Substitutions in a nanobody designed against an ArsR family regulator

The starting design is a nanobody modelled with its CDR loops against a largely helical surface of an ArsR family transcriptional regulator from Murinocardiopsis flavida.

Target: MIFMLTSEQRLSAIHRLGRALADPTRCRLLLALLDGPGYPAQLADDLGLTRQNVSNHLACLRECGLVGTSARGRQVSYALVDDSLAHALNDLLRVVWGTAAEHVPPGETVPVAPS

Starting nanobody: QVQLVESGGGLVQAGGSLRLSCAASGRTISNYRVGWFRQAQGKEREFVATISPRRDVTYYTNSVKGRFTISRDDATNTVYLQMNSLKPEDTAIYYCAAVSYKDVVIWDIPRSYDYWGQGTQVTVSS

This is the structural model for those sequences.
Amino acid sequence: MIFMLTSEQRLSAIHRLGRALADPTRCRLLLALLDGPGYPAQLADDLGLTRQNVSNHLACLRECGLVGTSARGRQVSYALVDDSLAHALNDLLRVVWGTAAEHVPPGETVPVAPS
Amino acid sequence: QVQLVESGGGLVQAGGSLRLSCAASGRTISNYRVGWFRQAQGKEREFVATISPRRDVTYYTNSVKGRFTISRDDATNTVYLQMNSLKPEDTAIYYCAAVSYKDVVIWDIPRSYDYWGQGTQVTVSS
């Protein structure tokens, strides 16, 4: 990773991440991978999605540079590309959760992160 | 409910090592996300390390990466924090915390964790 990105390179990187995160299914997959690598079949079962749908979104995430693959015999597992992405996703949840908590209308509560 | 008891703290010279233990009772710790937090005098409790249930995925705060290792031993129902290359700035009360995990949680804020130990003091002299 080069440490001196131009303004255009920074905008392009953020925009690409934004496009990847705009789809709810891709978000669910990324969040599931926070707890370790997964196979398309297992991720599909866990999330209540078809295997083809999960595989298509994982391929998209791989093309965006957010997930990587490892061969395990005849199966391919997917994982977040590195720990920096995992921390970034966790930080995004913290920011969004904190902002939602501060704008709770009277008589309502902010949904609590799953415990 | 799960009860957590930390041990292994103490006084150590800079550059030294300590291993903290978080012994769990009441429930099998392997089904919980476990985190270590620390609180230096006059400061807020801060995240140190976490280990996920089942697959043992670990995350660390940047200041301890490469020096600290969190691990779990299901046979003894215990989570460990191996702390190497200790620095004076690591001096704090260390707490272990756990949460029953069914969905994604924000692992590095104390509010995410339901169960807490009493803490164990770690003091690193220069």
């Amino acid at each position: 990773m080069i440490f001196m990105l131009t303004s255009e390179q920074r905008l392009s990187a953020i925009h690409r991440l934004g496009r990847a995160l705009a789809d709810p299914t891709r978000c669910r997959l990324l969040l599931a991978l926070l707890d370790g690598p997964g196979y398309p079949a297992q991720l599909a079962d866990d999330l209540g999605l078809t295997r083809q749908n999960v595989s298509n979104h994982l391929a998209c995430l791989r093309e965006c540079g957010l997930v990587g693959t490892s061969a395990r015999g005849r199966q391919v597992s997917y994982a977040l590309v590195d720990d920096s992405l995992a921390h970034a996703l966790n930080d995004l949840l913290r920011v969004v959760w904190g902002t939602a908590a501060e704008h709770v209308p009277p008589g309502e509560t902010v949904p609590v992160a799953p415990s | 409910q799960v009860q957590l008891v930390e041990s292994g703290g103490g006084l150590v010279q800079a550059g030294g090592s300590l291993r903290l233990s978080c012994a769990a009772s009441g429930r099998t710790i392997s089904n919980y996300r476990v985190g270590w937090f620390r609180q230096a005098q006059g400061k807020e409790r801060e995240f140190v390390a976490t280990i996920s249930p089942r697959r043992d995925v670990t995350y660390y705060t940047n200041s301890v990466k490469g020096r600290f290792t969190i691990s779990r031993d299901d046979a003894t129902n215990t989570v460990y924090l191996q702390m190497n290359s200790l620095k004076p700035e690591d001096t704090a009360i260390y707490y272990c915390a756990a949460v029953s995990y069914k969905d994604v949680v924000i692992w590095d804020i104390p509010r995410s964790y339901d169960y807490w130990g009493q803490g164990t003091q770690v003091t690193v002299s220069s």

In CDR3, Val104, Ile106 and Trp107 rest on the target's helices, while Asp108 pairs with target Arg94. Arg33 of CDR1 and Ser52 and Val57 of CDR2 gather around target Asp35. Numbering is sequential along each chain.

All structures and effects on binding are computed, not measured. Each variant alters the template, the best nanobody so far, and replaces it only by ranking better.

1. Binder Arg33 forms a salt bridge with target Asp35, and Ile106 lies against target Leu93, Arg94 and Trp97. What do R33G and I106F do? Predicted affinity decreases sharply. No reliable pose emerges, so the lost charge, the bulkier ring or both could be responsible.

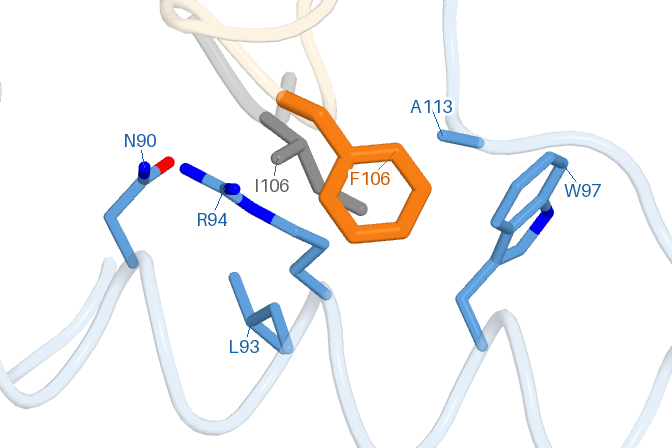
I106F overlaid on the earlier pose, with the old side chain gray, the new one orange and target residues, including Leu93, Arg94 and Trp97, blue. In every panel, a dashed line is a polar contact in that particular model; the text follows the consensus of the predictions, so the two can differ.

2. How does I106L alone fare against that same target patch? It ranks worse, and its placement is uncertain. Since leucine is just as large and similarly hydrophobic, isoleucine's branching probably matters.

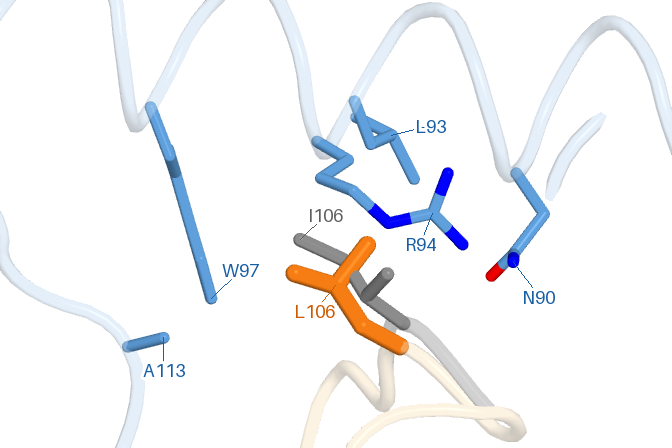
I106L with target Leu93, Arg94 and Trp97.

3. In CDR3, Tyr101 has no stable contact and Ile109 leans on target Arg94. What follows from Y101W and I109D? The variant is predicted to bind much more tightly and becomes the template. In a shifted pose, Trp101 meets target Asp46, while Asp109 has no lasting partner. In CDR2, Arg54 gains a salt bridge to target Asp46, Pro53 touches target Asp35, and Ser52 hydrogen-bonds to that residue's backbone. Some contacts with target Leu34 and Ala86 disappear. The larger ring may favor this new seating, but neither substitution is tested alone.

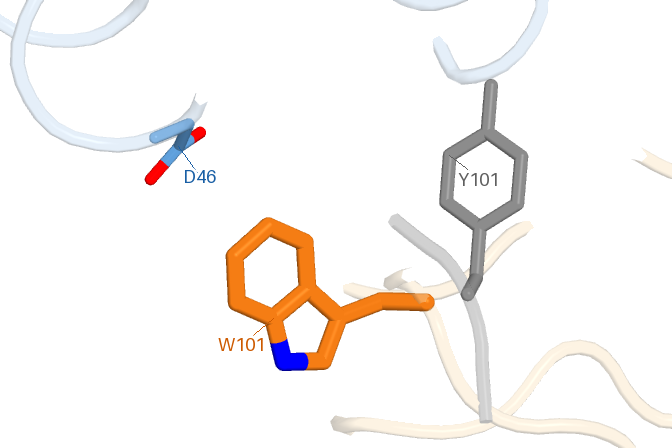
Y101W with target Asp46, the old binder overlaid on the new pose.

4. Late in CDR3, Ser112 grazes target Ala113, and Tyr113 brushes target Ala113 and Pro114. What happens with S112H and Y113W? The pair comes out far behind in the prediction. No dependable pose results, and the faint original contacts do not explain the loss.

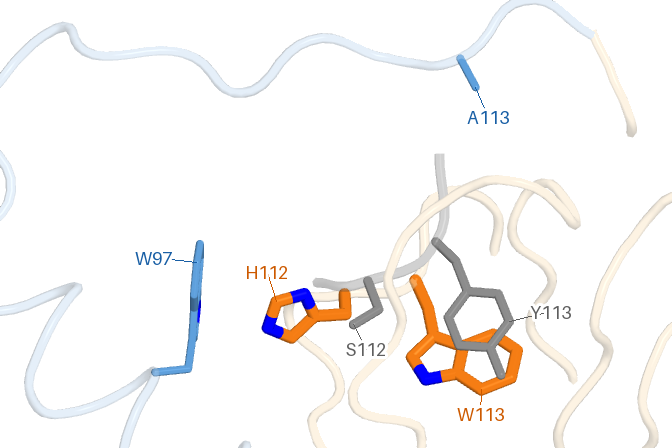
S112H and Y113W with target Trp97 and Ala113.

5. Binder Ser52 hydrogen-bonds to the backbone of target Asp35, while Ser112 skims target Ala113. How do S52V and S112I compare? They are expected to reduce affinity greatly, and the binding position is unresolved. Branched valine may crowd target Asp35, though Ile112 could also contribute.

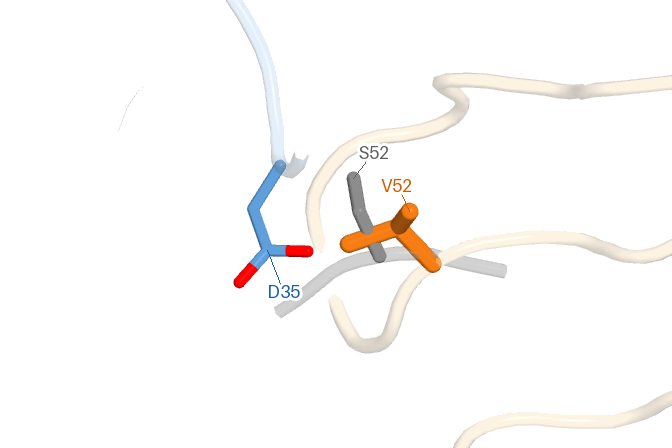
S52V with target Asp35.

6. What if W101Q replaces the ring on target Asp46, and S112W enlarges the serine near target Ala113? Predicted affinity decreases. The pose shifts: Trp112 reaches target Trp97 and Pro106, but Gln101 holds no steady contact and binder Arg54 loses its salt bridge. The new packing apparently cannot offset losses around target Asp46 and elsewhere.

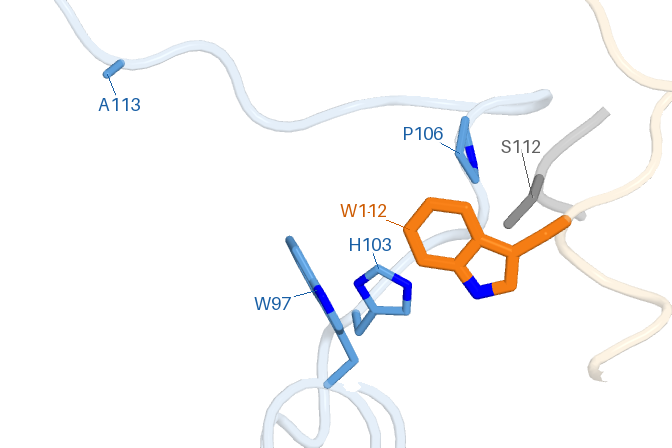
S112W with target Trp97, His103, Pro106 and Ala113.

7. Binder Asp108 hydrogen-bonds to target Asn90 and forms a salt bridge with target Arg94. What does D108P do? It ranks far worse, with no trustworthy pose. Proline can make neither side-chain interaction and may also distort CDR3.

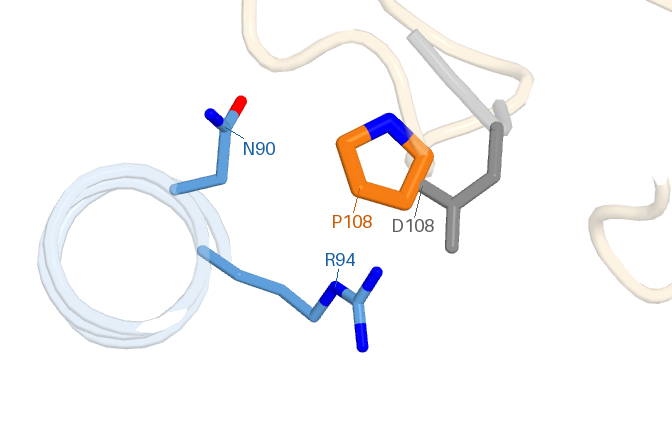
D108P with target Asn90 and Arg94.

8. In CDR2, Val57 touches target Asp35 and Tyr59 rests on target His87. How do V57I and Y59N fare? The variant is predicted to bind much more weakly and cannot be placed reliably. Added bulk at 57 or the missing ring at 59 could explain this.

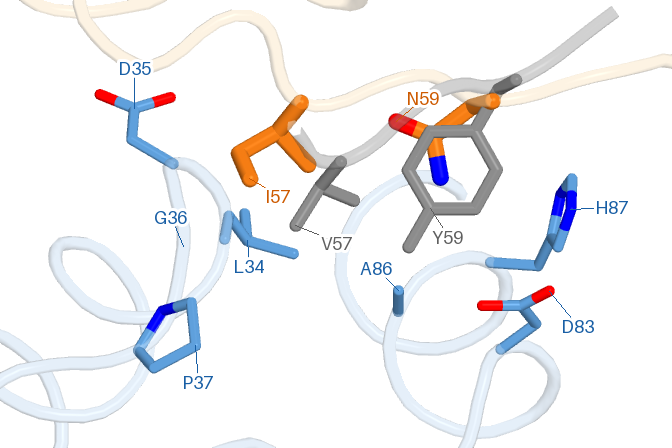
V57I and Y59N with target residues including Asp35, Ala86 and His87.

9. Binder Trp107 covers target Ala86, His87 and Asn90, and its backbone hydrogen-bonds to the last. What is the effect of W107F? Predicted affinity decreases steeply. Phe107 keeps the hydrogen bond and the other packing but loses target Ala86, which binder Tyr59 now touches. Tryptophan's broader ring seems to suit this helix better.

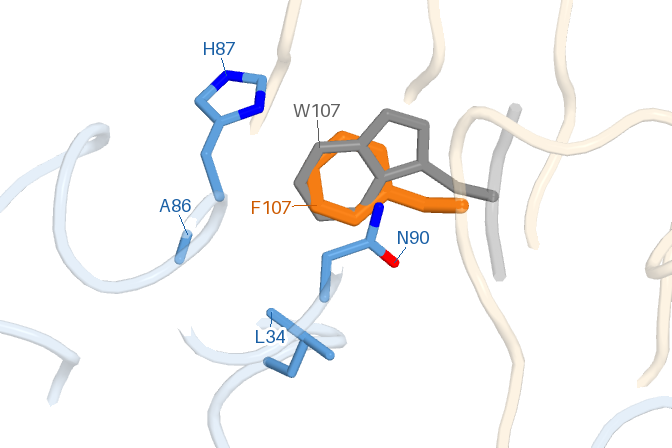
W107F with target Leu34, Ala86, His87 and Asn90.

10. Binder Ile106 and Trp107 together span the target helix from Ala86 to Trp97. What comes of I106A and W107N? This variant falls far behind in the prediction, without a settled pose. Removing so much nonpolar surface probably undermines CDR3 packing.

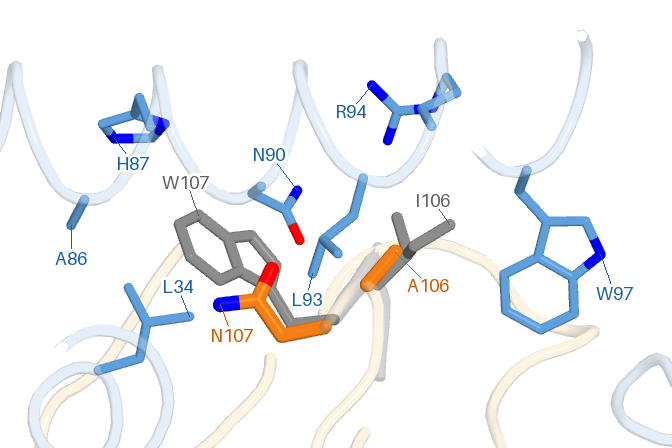
W107N and I106A overlaid on the earlier pose, with target residues including His87, Asn90, Leu93 and Trp97.

11. Binder Asp108 pairs with target Arg94, and Tyr113 lightly touches target Ala113 and Pro114. What about D108R with Y113M? The combination is expected to reduce affinity substantially. Its contacts are uncertain, but Arg108 could repel target Arg94, and the part played by Met113 is unknown.

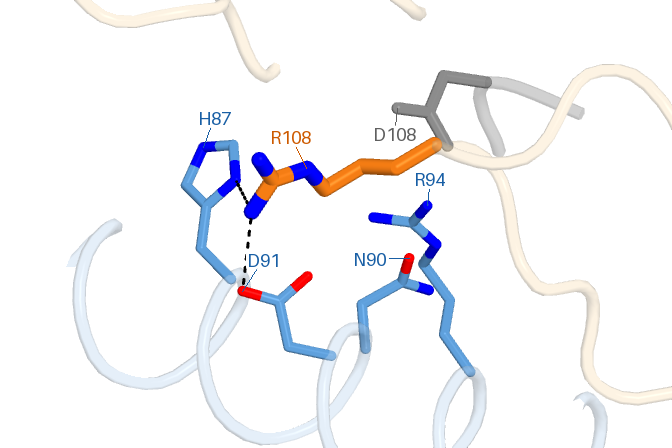
D108R with target His87, Asn90, Asp91 and Arg94.

12. Binder Arg54 and Asp108 form salt bridges with target Asp46 and Arg94, respectively. How does a variant with R54I and D108E rank? It ranks far worse and has no clear placement. Isoleucine removes a charge, while glutamate keeps one but may position it poorly; either could account for the drop.

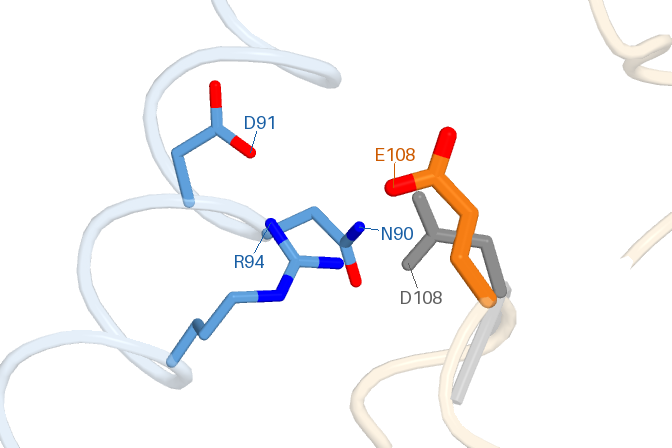
D108E overlaid on the earlier pose, with target Asn90, Asp91 and Arg94.

13. Binder Val104 sits against target Leu31 and Leu93, and Trp107 against target Ala86, His87 and Asn90. What do V104I and W107A bring? Much weaker binding is predicted, with the pose in doubt. Losing the tryptophan is a likely cause, given W107F, so Ile104 cannot be judged separately.

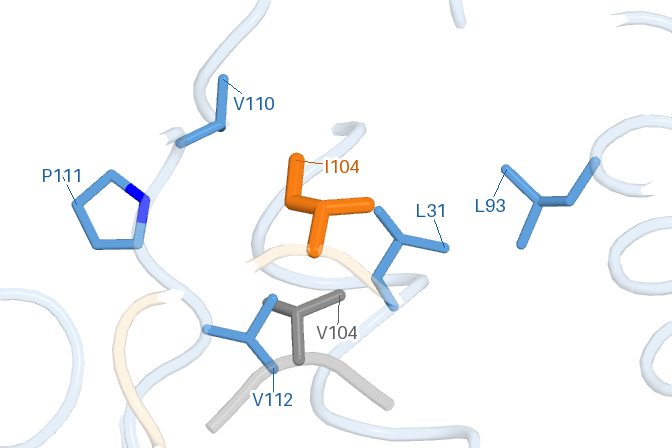
V104I with target residues including Leu31 and Leu93.

14. What happens when R54H changes the partner of target Asp46, and Y59L replaces the ring on target His87? Predicted affinity decreases markedly, and no convincing pose is found. Mostly neutral histidine is probably a poor stand-in for arginine, and leucine may pack less well than a flat ring.

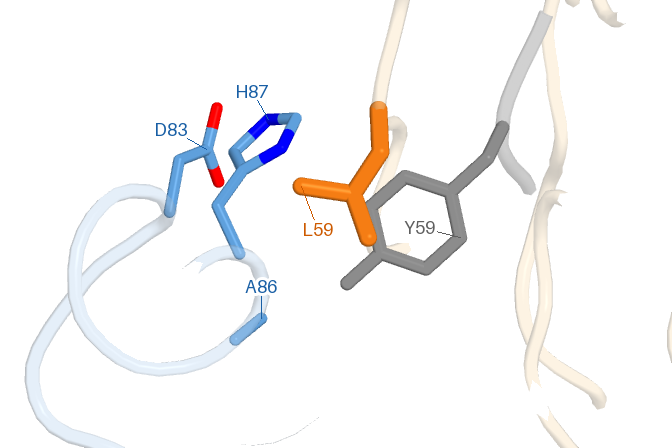
Y59L with target Asp83, Ala86 and His87.

15. Binder Arg33 pairs with target Asp35. In CDR2, Arg55 lies along target Asp35, Gly36 and Pro37, hydrogen-bonding to the target's Pro37 backbone and Gln42. How do R33K and R55Y fare? They come out behind in the prediction. Lys33 keeps the salt bridge, whereas Tyr55 retains only the packing on target Gly36 and Pro37, and nearby CDR2 contacts rearrange. The lost arginine hydrogen bonds are a plausible cause.

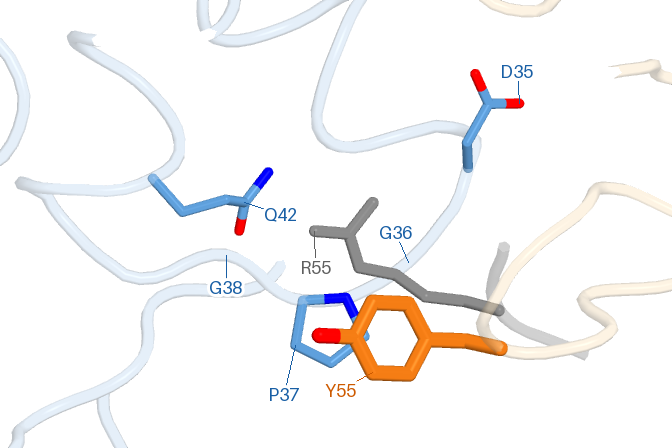
R55Y with target residues including Asp35, Gly36, Pro37 and Gln42.

16. Binder Val105 only brushes target Asn90 and Leu93, beside Trp107 on target Ala86, His87 and Asn90. What follows from V105Y and W107N? The variant ranks far worse, its interface undetermined. This fits the other replacements of Trp107 and says little about Tyr105.

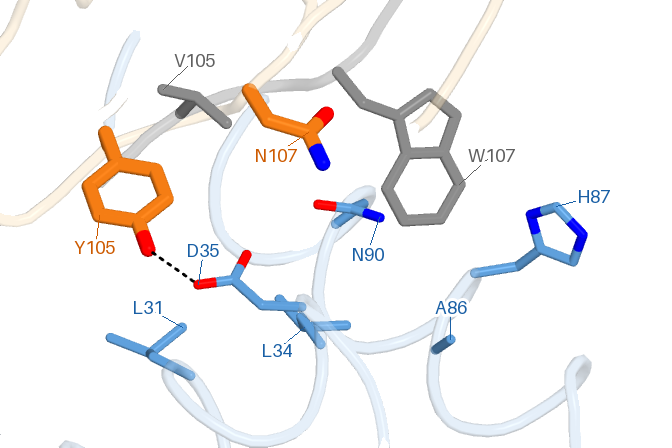
W107N and V105Y with target residues including Leu34, Ala86, His87 and Asn90.

17. Binder Val57 contacts target Asp35, and Tyr59 contacts target His87. What do V57A and Y59F do? They are expected to enhance affinity, and both enter the template. Ala57 adds a backbone-to-backbone hydrogen bond with target Asp35, while Phe59 settles on target Ala86. Binder Ser52 loses its hydrogen bond, but Arg55 gains a salt bridge to target Asp46 and hydrogen bonds to the target backbone at Ala32 and Gly36. A smaller residue at 57 may let CDR2 sit closer, although the substitutions' effects cannot be separated.

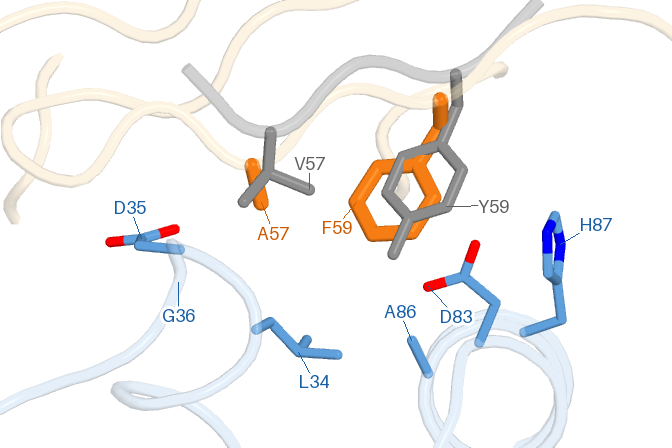
V57A and Y59F with target residues including Asp35, Ala86 and His87.

18. Binder Ser52 now simply rests against target Asp35. How does S52A compare? It comes out ahead in the prediction and is kept. Ala52 makes the same contact, so contacts alone do not explain the gain; shedding a hydroxyl with no target partner may help.

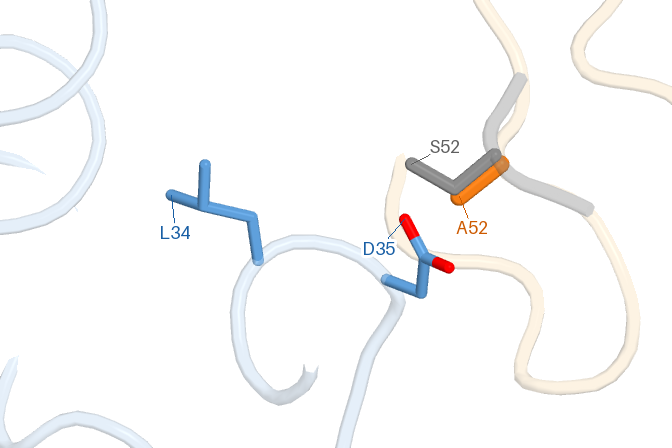
S52A with target Leu34 and Asp35.

The best design overall carries S52A, V57A, Y59F, Y101W and I109D, and is predicted to bind much more tightly than the starting nanobody.

Final nanobody: QVQLVESGGGLVQAGGSLRLSCAASGRTISNYRVGWFRQAQGKEREFVATIAPRRDATFYTNSVKGRFTISRDDATNTVYLQMNSLKPEDTAIYYCAAVSWKDVVIWDDPRSYDYWGQGTQVTVSS

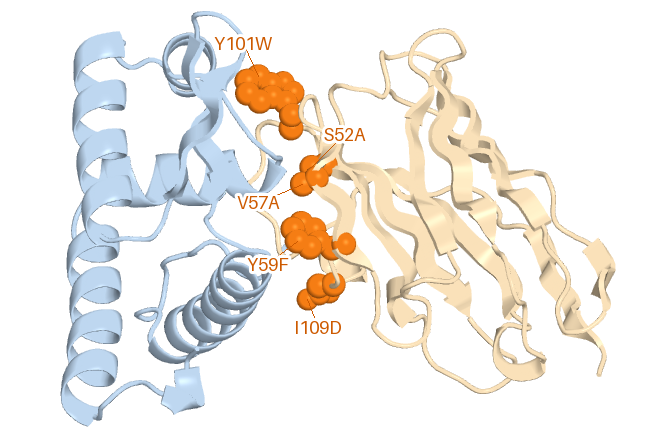
The final complex, with the target pale blue, the binder pale orange and side chains that differ from the start as orange spheres.

Against the target's helices, the predictions favor closely fitted hydrophobic side chains in CDR3 next to an acidic one. Single substitutions support isoleucine at 106, tryptophan at 107 and aspartate at 108, the last facing target Asn90 and Arg94. Binder Val104 adds packing on target Leu31 and Leu93.

Around target Asp35 and Asp46, the predictions favor a binder with arginines at 33, 54 and 55, small residues at 52 and 57, and tryptophan at 101, along with an aromatic ring at 59 near target Ala86. Except for Ala52, these preferences rest on paired substitutions and are less certain.

The predictions argue against shrinking binder Trp107, reshaping Ile106, disturbing the salt bridges or adding bulk at 52 and 57. Even conservative changes such as I106L and W107F lower predicted affinity.